# Antibody mutations against glutamate 5-kinase

The target is a protein annotated as glutamate 5-kinase, possibly a single domain of it. Its site combines strands bearing several arginines with loops rich in acidic residues.

Target sequence: MGYIQDKINAKVPKAFDGKLSDAVRRFTGSREIAGEYDPVTGSSTTTVAYSGRGVFSGYSVQEVDDQHIRRTDVKLSGVLQNELILDADQAPATPKVDDTIDGMLVVNVGQDPAKATWTIQLRRP

Starting antibody Fv: VH: QVQLVQSGAEVKKPGASVKVSCKAFGYTFTKYQIHWVRQAPGQGLEWVGWIYPNTGLTNYAQKFQGRVTMTRDTSISTAYMELSRLRSDDTAVYYCARFGHGKNALDIWGQGTMVTVSS VL: DIQMTQSPSSVSASVGDRVTIACRASESVETYLNWYQQRPGKAPQLLIYAASKLQSGVPSRFSGSGSGTDFTLTINSLQPEDFATYYCQQTQVDPSTFGGGTKLEIK

Predicted complex (target, then binder):
């Protein structure tokens, strides 16, 4: 009972209302890529940004193992691969570990066997 | 010049259907969603739904589900919205607008199409 | 659905005034909040996206602020061409929803 209730409680206080946990939400992602130093800007990084939509939810009791999947991690699911678009040129984007999506760290990226969707594990800073 | 050009005004009787077109110029049509927004005379803006021309995927506001159909023809860079079983409270200007992915906003709007439903 | 409440419904102001228009979401939309200007008889035009980012070609006297549920559009030094109706819109969750509009009339 406490384990199941802890799982439910981990879902409810996220930045989502419980009724909206099933809602498809728009999100933005970004990746910093090291590059050559640009003496004009004083920077050696560029930002790759992308946009998509998906469902933000918690992990189930059976999914949490407190090693790889923490009870406070957020599952971003239902992300259609053909809807995940690089902001710069509108080409398809590929999410990667260490990206940032809506302020959370991408810690794992999975996909279904048909390669139609992404399932992304997010972790709060 | 990036723009969206819509078909002309329509006058319809209750129970009929209307199909409004929206032709895109100056950008890659298949890479941006097209949203449809309507405005009844003297009223605010109401979201109808969107189509993603690349895939044909659509999403409609619940009040239009079952009466609206959004389609596209990628060979002529044109989106369509068809509304059936028209009634007098469907009288509005119907806008198409491009959804900018990086902005998450409607950054280019068509000129609007007046649809009048009267007996 | 996320309700967008816009205030005031109308405002009368003079050229040169500073005008502030508020938009409140019934639940957090983070920064997925846009502002549009609609002049009489014309299509809406994007002013502000992502709560605070100015659309290309929009004068710098327009600015947006806020995050979460409370948002503000500010027009500094009102010009004659600024009388119009202004709408906020959330785009985080479908159905996308608009505020009821604020009609700005110039005295």
């Amino acid at each position: 009972m406490g384990y199941i209730q802890d799982k439910i409680n981990a879902k409810v206080p996220k930045a989502f209302d419980g009724k909206l946990s099933d809602a498809v939400r728009r999100f933005t992602g970004s990746r910093e890529i090291a590059g050559e130093y640009d003496p004009v800007t004083g920077s050696s990084t560029t930002t790759v940004a992308y946009s998509g939509r998906g469902v933000f939810s918690g992990y189930s009791v059976q999914e949490v193992d407190d090693q790889h999947i923490r009870r406070t991690d957020v599952k971003l699911s239902g992300v259609l691969q053909n809807e995940l678009i690089l902001d710069a040129d509108q080409a398809p984007a590929t999410p990667k570990v260490d990206d940032t999506i809506d302020g959370m760290l991408v810690v794992n990226v999975g996909q279904d066997p048909a390669k139609a969707t992404w399932t992304i594990q997010l972790r709060r800073p | 010049q990036v723009q969206l050009v819509q078909s002309g005004a329509e006058v319809k009787k209750p129970g009929a259907s209307v199909k409004v077109s929206c032709k895109a110029f100056g950008y890659t049509f298949t890479k941006y969603q097209i949203h449809w927004v309507r405005q009844a005379p003297g009223q605010g803006l109401e979201w109808v739904g969107w189509i993603y021309p690349n895939t044909g995927l659509t999403n409609y506001a619940q009040k239009f589900q079952g009466r609206v159909t959004m389609t596209r023809d990628t060979s002529i860079s044109t989106a369509y919205m068809e509304l059936s079983r028209l009634r007098s409270d469907d009288t509005a200007v119907y806008y198409c607008a491009r959804f900018g992915h990086g902005k998450n906003a409607l950054d280019i709007w068509g000129q609007g199409t007046m649809v009048t439903v009267s007996s | 659905d996320i309700q967008m409440t816009q205030s005031p419904s109308s405002v009368s102001a003079s050229v040169g005034d500073r005008v502030t228009i508020a938009c409140r979401a019934s639940e957090s939309v983070e920064t997925y909040l846009n502002w549009y200007q609609q002049r009489p008889g014309k299509a809406p035009q994007l002013l502000i996206y992502a709560a605070s980012k100015l659309q290309s070609g929009v004068p710098s006297r327009f600015s947006g602020s806020g995050s979460g549920t409370d948002f503000t559009l500010t027009i500094n030094s009102l010009q004659p061409e600024d009388f119009a109706t202004y709408y906020c819109q959330q785009t985080q969750v479908d159905p996308s929803t608009f505020g009821g509009g604020t009609k700005l009339e110039i005295k």

The structures and binding effects described here may be plausible, but all are computed rather than measured. Binder residues are marked heavy or light, and unmarked residues belong to the target. Numbering is sequential along each chain. Each mutant is made from, and compared with, the incumbent, the best design so far.

## Light E30Y

Does light E30Y make the binder less effective? Yes, it is predicted to be far less effective.

This CDR-L1 glutamate sits near the like charge of D102. Tyrosine removes that repulsion, yet the mutant has no reliably modelled binding position. The rigid ring may fit poorly here.

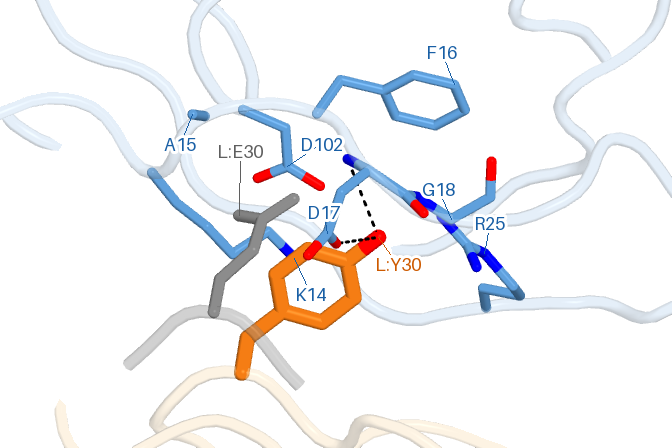
Light E30Y near F16, D17 and D102, with the old side chain gray, the new one orange and target residues blue. Each close-up shows one of several predicted models, with close polar atoms joined by dashes; the text follows the consensus of the predictions, so the two can differ.

## Heavy Q33E

Is heavy Q33E predicted to improve on the incumbent? Yes, it is an improvement, and it is carried forward.

The CDR-H1 glutamine only grazes R26, whereas glutamate forms a salt bridge with it. Adding a complementary charge at almost the same size probably explains the gain, even though R26 loses its salt bridge to light D94 and its hydrogen bond to the light T91 backbone.

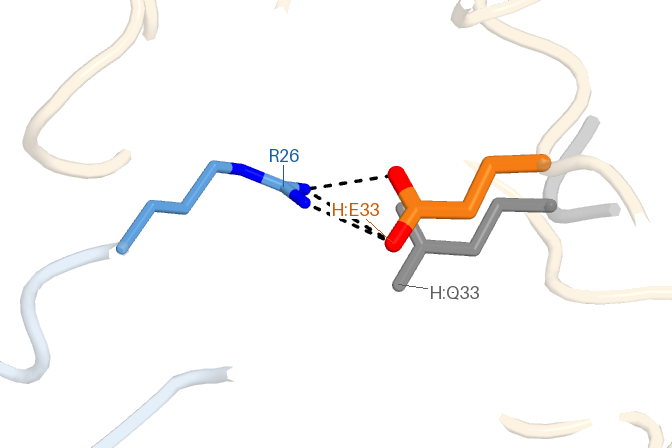
Heavy Q33E beside R26.

## Heavy N104S

Does heavy N104S favor or disfavor binding? It disfavors predicted binding, so the incumbent stays.

Asparagine in CDR-H3 brushes R26 and T28, while serine makes no lasting contact. A salt bridge between light E30 and K19 also disappears, but these changes do not clearly explain the decline.

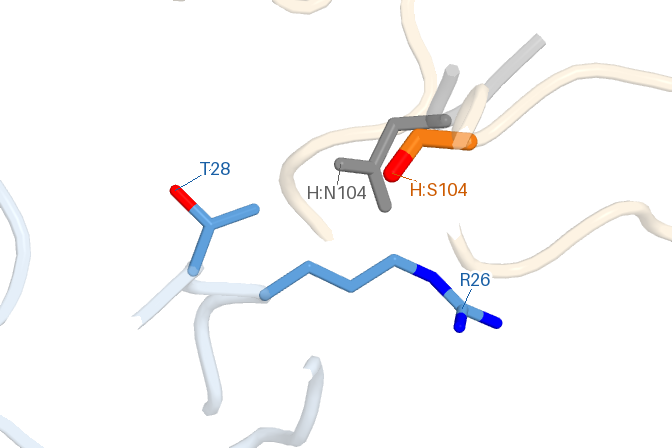
Heavy N104S near R26 and T28.

## Heavy H101Y

Compared with the incumbent, does heavy H101Y bind better? No, computed binding is on a par, and histidine stays.

The CDR-H3 histidine rests against I85. Tyrosine contacts S51 and Q90 as well, and its backbone hydrogen-bonds to S51. Meanwhile light Y32 stops packing against F27 and D102, so gains and losses may cancel.

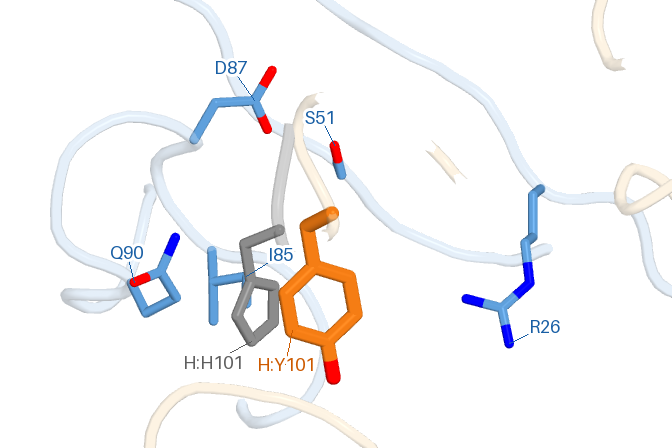
Heavy H101Y with S51, I85 and Q90.

## Light D94I

Should light D94I be a priority to make? No, predicted binding falls sharply.

In the incumbent, this CDR-L3 aspartate only skims V24, R26 and R53. With isoleucine, the complex cannot be modelled with confidence. A negative charge near two arginines may matter even without close contact.

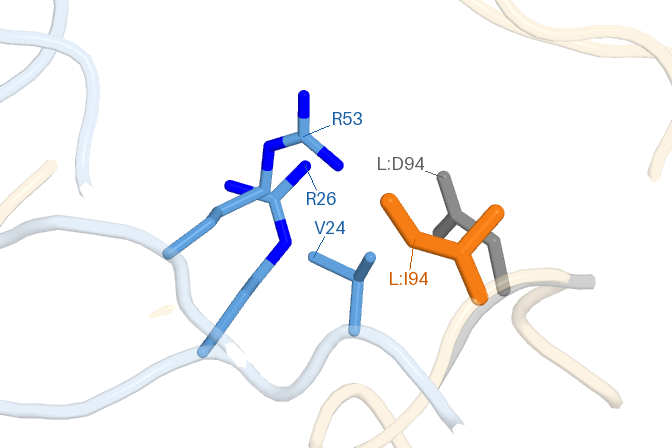
Light D94I, laid onto the earlier design's pose, near V24, R26 and R53.

## Heavy N104M

Does heavy N104M weaken the binder? No, it is predicted to be about equally effective, and the incumbent stands.

Methionine lies against R26, which asparagine hardly reaches. That gain may be offset by losses elsewhere: the heavy K31 hydrogen bond to the D89 backbone, heavy Y32 packing with Q90, and heavy H101 packing with I85.

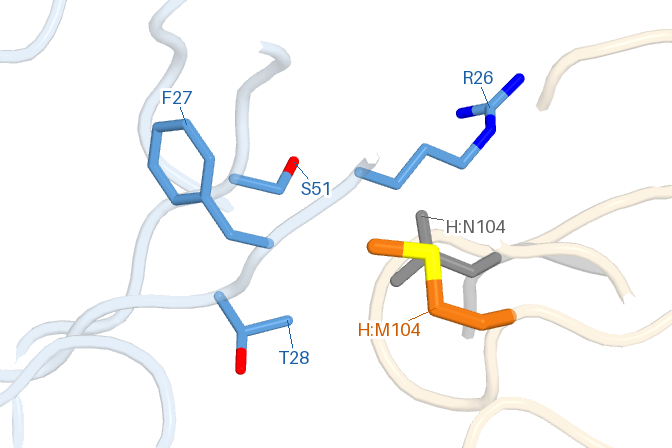
Heavy N104M with R26, F27, T28 and S51.

## Light D94L

Is light D94L expected to be an improvement? No, it is a large step backward.

Leucine replaces the aspartate lying loosely by R26 and R53 and, like isoleucine, yields no dependable binding arrangement. Two hydrophobic shapes fare alike, which suggests that the loss of charge or polarity is the problem.

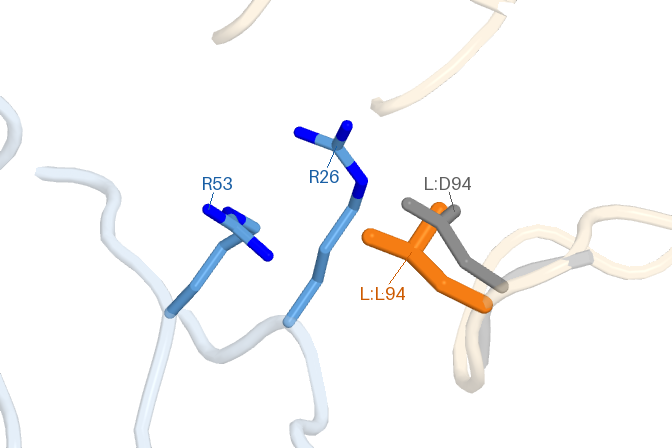
Light D94L, laid onto the earlier design's pose, near R26 and R53.

## Heavy G102K

Does heavy G102K help or hinder binding? It greatly hinders modelled binding, so glycine stays.

This CDR-H3 glycine sits at the fringe of S51 and D87. Lysine gains no salt bridge and merely grazes D87. Heavy Y32 loses its packing with Q90, while light Y32 loses its F27 contact and D102 hydrogen bond. The loop may need glycine's small size or backbone freedom.

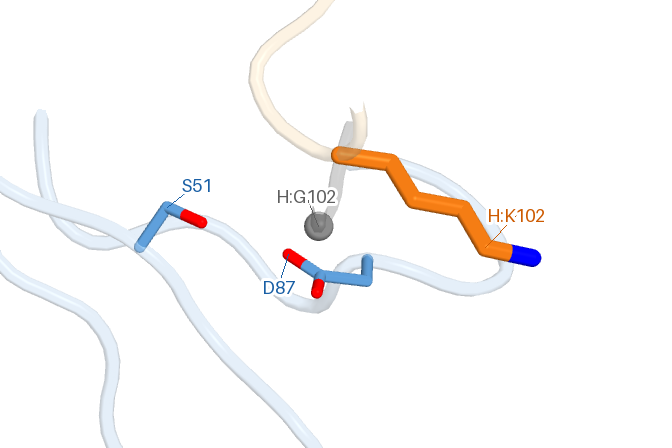
Heavy G102K near S51 and D87.

## Heavy L57R

Does heavy L57R deserve priority? Yes, predicted binding rises, and the mutation joins heavy Q33E in the incumbent.

Leucine in CDR-H2 scarcely reaches L80 and E83. Arginine packs against both and forms a salt bridge with E83, which heavy Y52 now contacts too. Its reach and charge apparently outweigh the cost of approaching the positive R53.

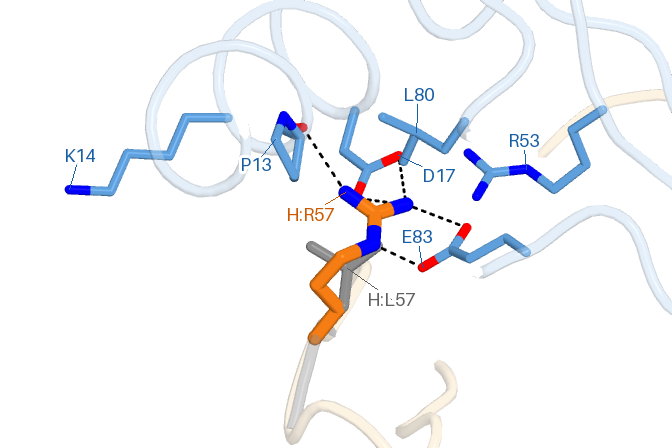
Heavy L57R near R53, L80 and E83, with the old binder laid onto the new pose.

## Heavy E33M

Does heavy E33M make the binder less effective? Yes, it is less effective in the prediction, and glutamate stays.

Methionine gives up the R26 salt bridge for glancing contacts with R26 and E83. Light D94 regains its bridge to R26, but that seems insufficient, supporting the value of a negative charge at heavy 33.

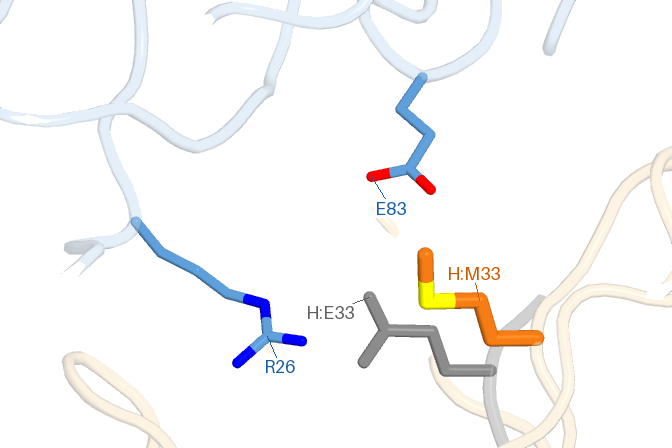
Heavy E33M with R26 and E83.

## Light P95Y

Is light P95Y predicted to surpass the incumbent? No, it is a step backward.

Neither residue touches the target consistently, so the effect is probably indirect. Light Q92 and light V93 stop packing against R25, while light D94 engages V24. Proline may hold CDR-L3 in a shape that suits R25.

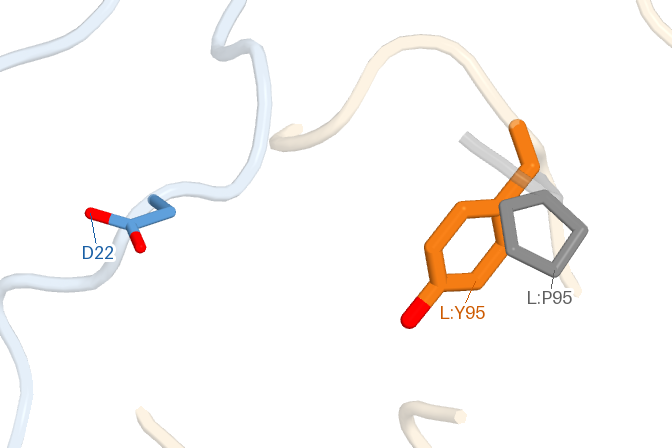
Light P95Y with D22.

## Heavy F99L

Does heavy F99L favor or disfavor binding? It disfavors computed binding and is set aside.

The CDR-H3 phenylalanine lies against R26, while leucine makes only marginal contact. Heavy Y32 also loses its hydrogen bond to Q90. A flat aromatic face probably suits arginine better than a smaller, branched side chain does.

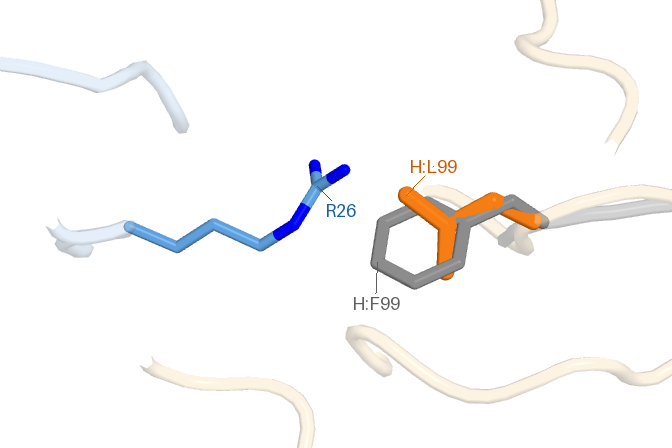
Heavy F99L beside R26.

## Light E30L

Compared with the incumbent, does light E30L bind better? Yes, predicted binding improves, and this mutant becomes the incumbent.

Leucine removes the like-charge pairing with D102 and nestles against F16, D17 and D102. Light Y32 gains a hydrogen bond to T28 but loses its packing with R26. Since tyrosine at light 30 also removes the charge yet fares far worse, leucine's size and shape probably matter.

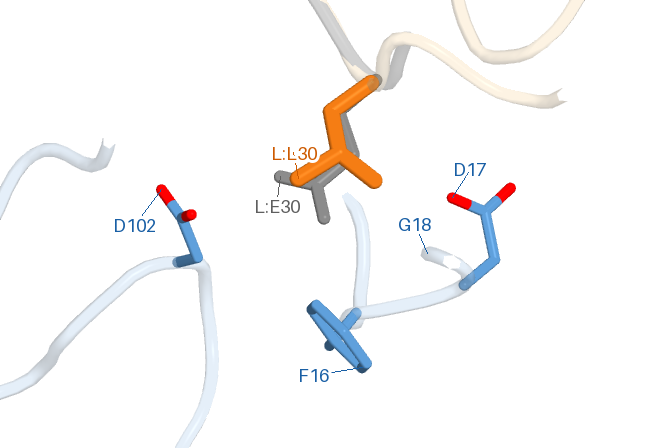
Light E30L near F16, D17 and D102, with the old binder laid onto the new pose.

## Heavy E33R

Should heavy E33R be high on the list to make? No, expected binding drops steeply.

The mutation replaces the salt-bridge partner of R26 with a positive charge, and no trustworthy complex emerges. Repulsion from R26, perhaps with crowding, is the likely cause.

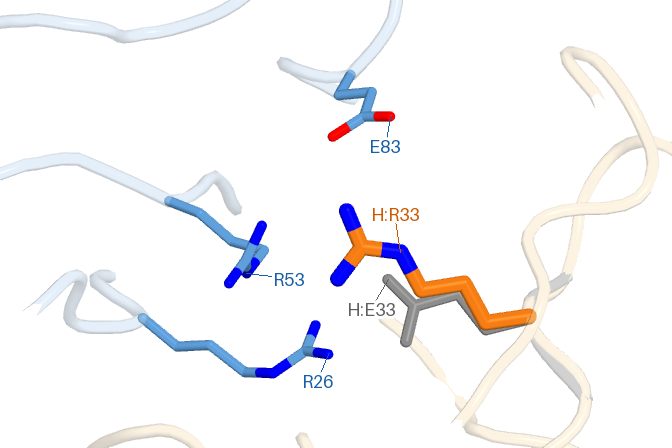
Heavy E33R, laid onto the earlier design's pose, near R26, R53 and E83.

## Heavy Y32P

Does heavy Y32P weaken the binder? Yes, it is predicted to bind less well, and tyrosine stays.

The CDR-H1 tyrosine both packs against Q90 and hydrogen-bonds to it, whereas proline hardly touches it. The heavy H101 backbone bond to S51 and the light E27 salt bridge to R25 also vanish, suggesting a wider disturbance.

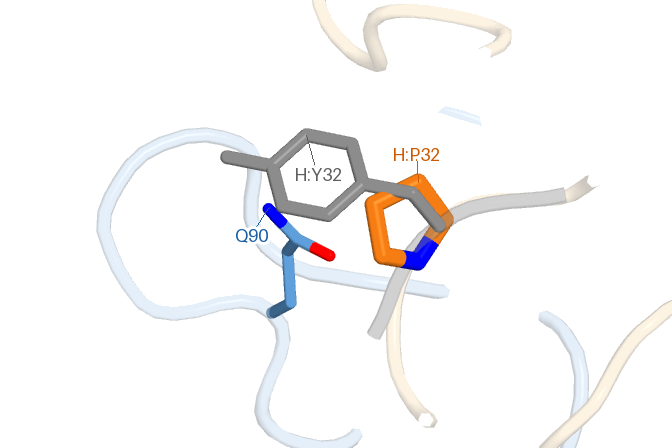
Heavy Y32P beside Q90, with the old binder laid onto the new pose.

## Heavy N104G

Is heavy N104G predicted to be an improvement? No, it is roughly equal, and asparagine stays.

Glycine drops faint contacts with R26, T28 and S51, while heavy E33 gains a salt bridge to R53. With both glycine and methionine tolerated, this side chain seems to contribute little, and serine's decline remains unexplained.

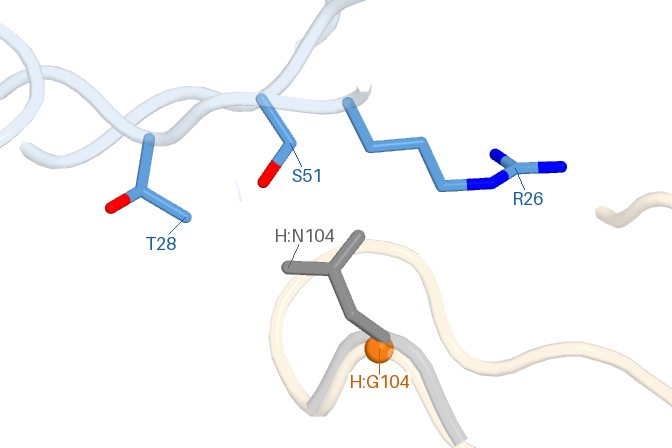
Heavy N104G near R26, T28 and S51.

## Heavy Q33E, heavy L57R and light E30L together

The best design carries these three mutations. It is predicted to bind far better than the start, and its interface is modelled with confidence.

Final sequence: VH: QVQLVQSGAEVKKPGASVKVSCKAFGYTFTKYEIHWVRQAPGQGLEWVGWIYPNTGRTNYAQKFQGRVTMTRDTSISTAYMELSRLRSDDTAVYYCARFGHGKNALDIWGQGTMVTVSS VL: DIQMTQSPSSVSASVGDRVTIACRASESVLTYLNWYQQRPGKAPQLLIYAASKLQSGVPSRFSGSGSGTDFTLTINSLQPEDFATYYCQQTQVDPSTFGGGTKLEIK

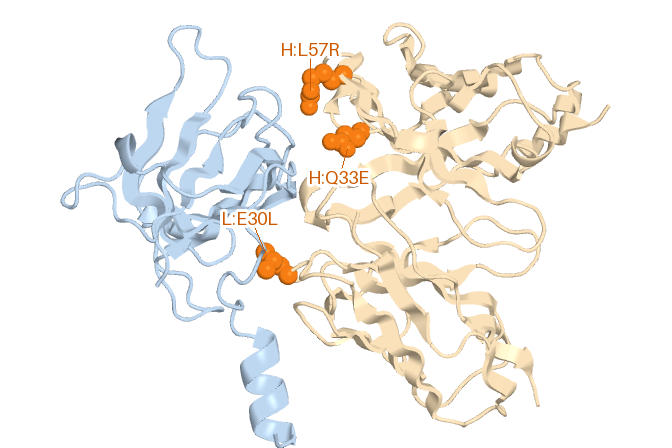
The whole final complex, with the target pale blue, the binder pale orange and side chains that differ from the start as orange spheres.

The predictions favor acidic and aromatic partners for the target's arginines. Heavy E33 and heavy F99 meet R26, while light D94 and heavy W50 meet R53. Toward the loops, they favor a long positive side chain at heavy 57 for E83, a moderately sized aliphatic one at light 30 beside F16, and tyrosine at heavy 32 for Q90. Light Y32 also contacts F27, T28 and D102, and light Q92 engages R25 and R26, although these two, like heavy W50, are untested by mutation.

The predictions also favor keeping heavy G102 and light P95, probably for loop shape, and show no benefit from the changes tried at heavy 101 or 104. They argue most strongly against arginine at heavy 33, lysine at heavy 102, tyrosine at light 30 and hydrophobic replacements for light D94.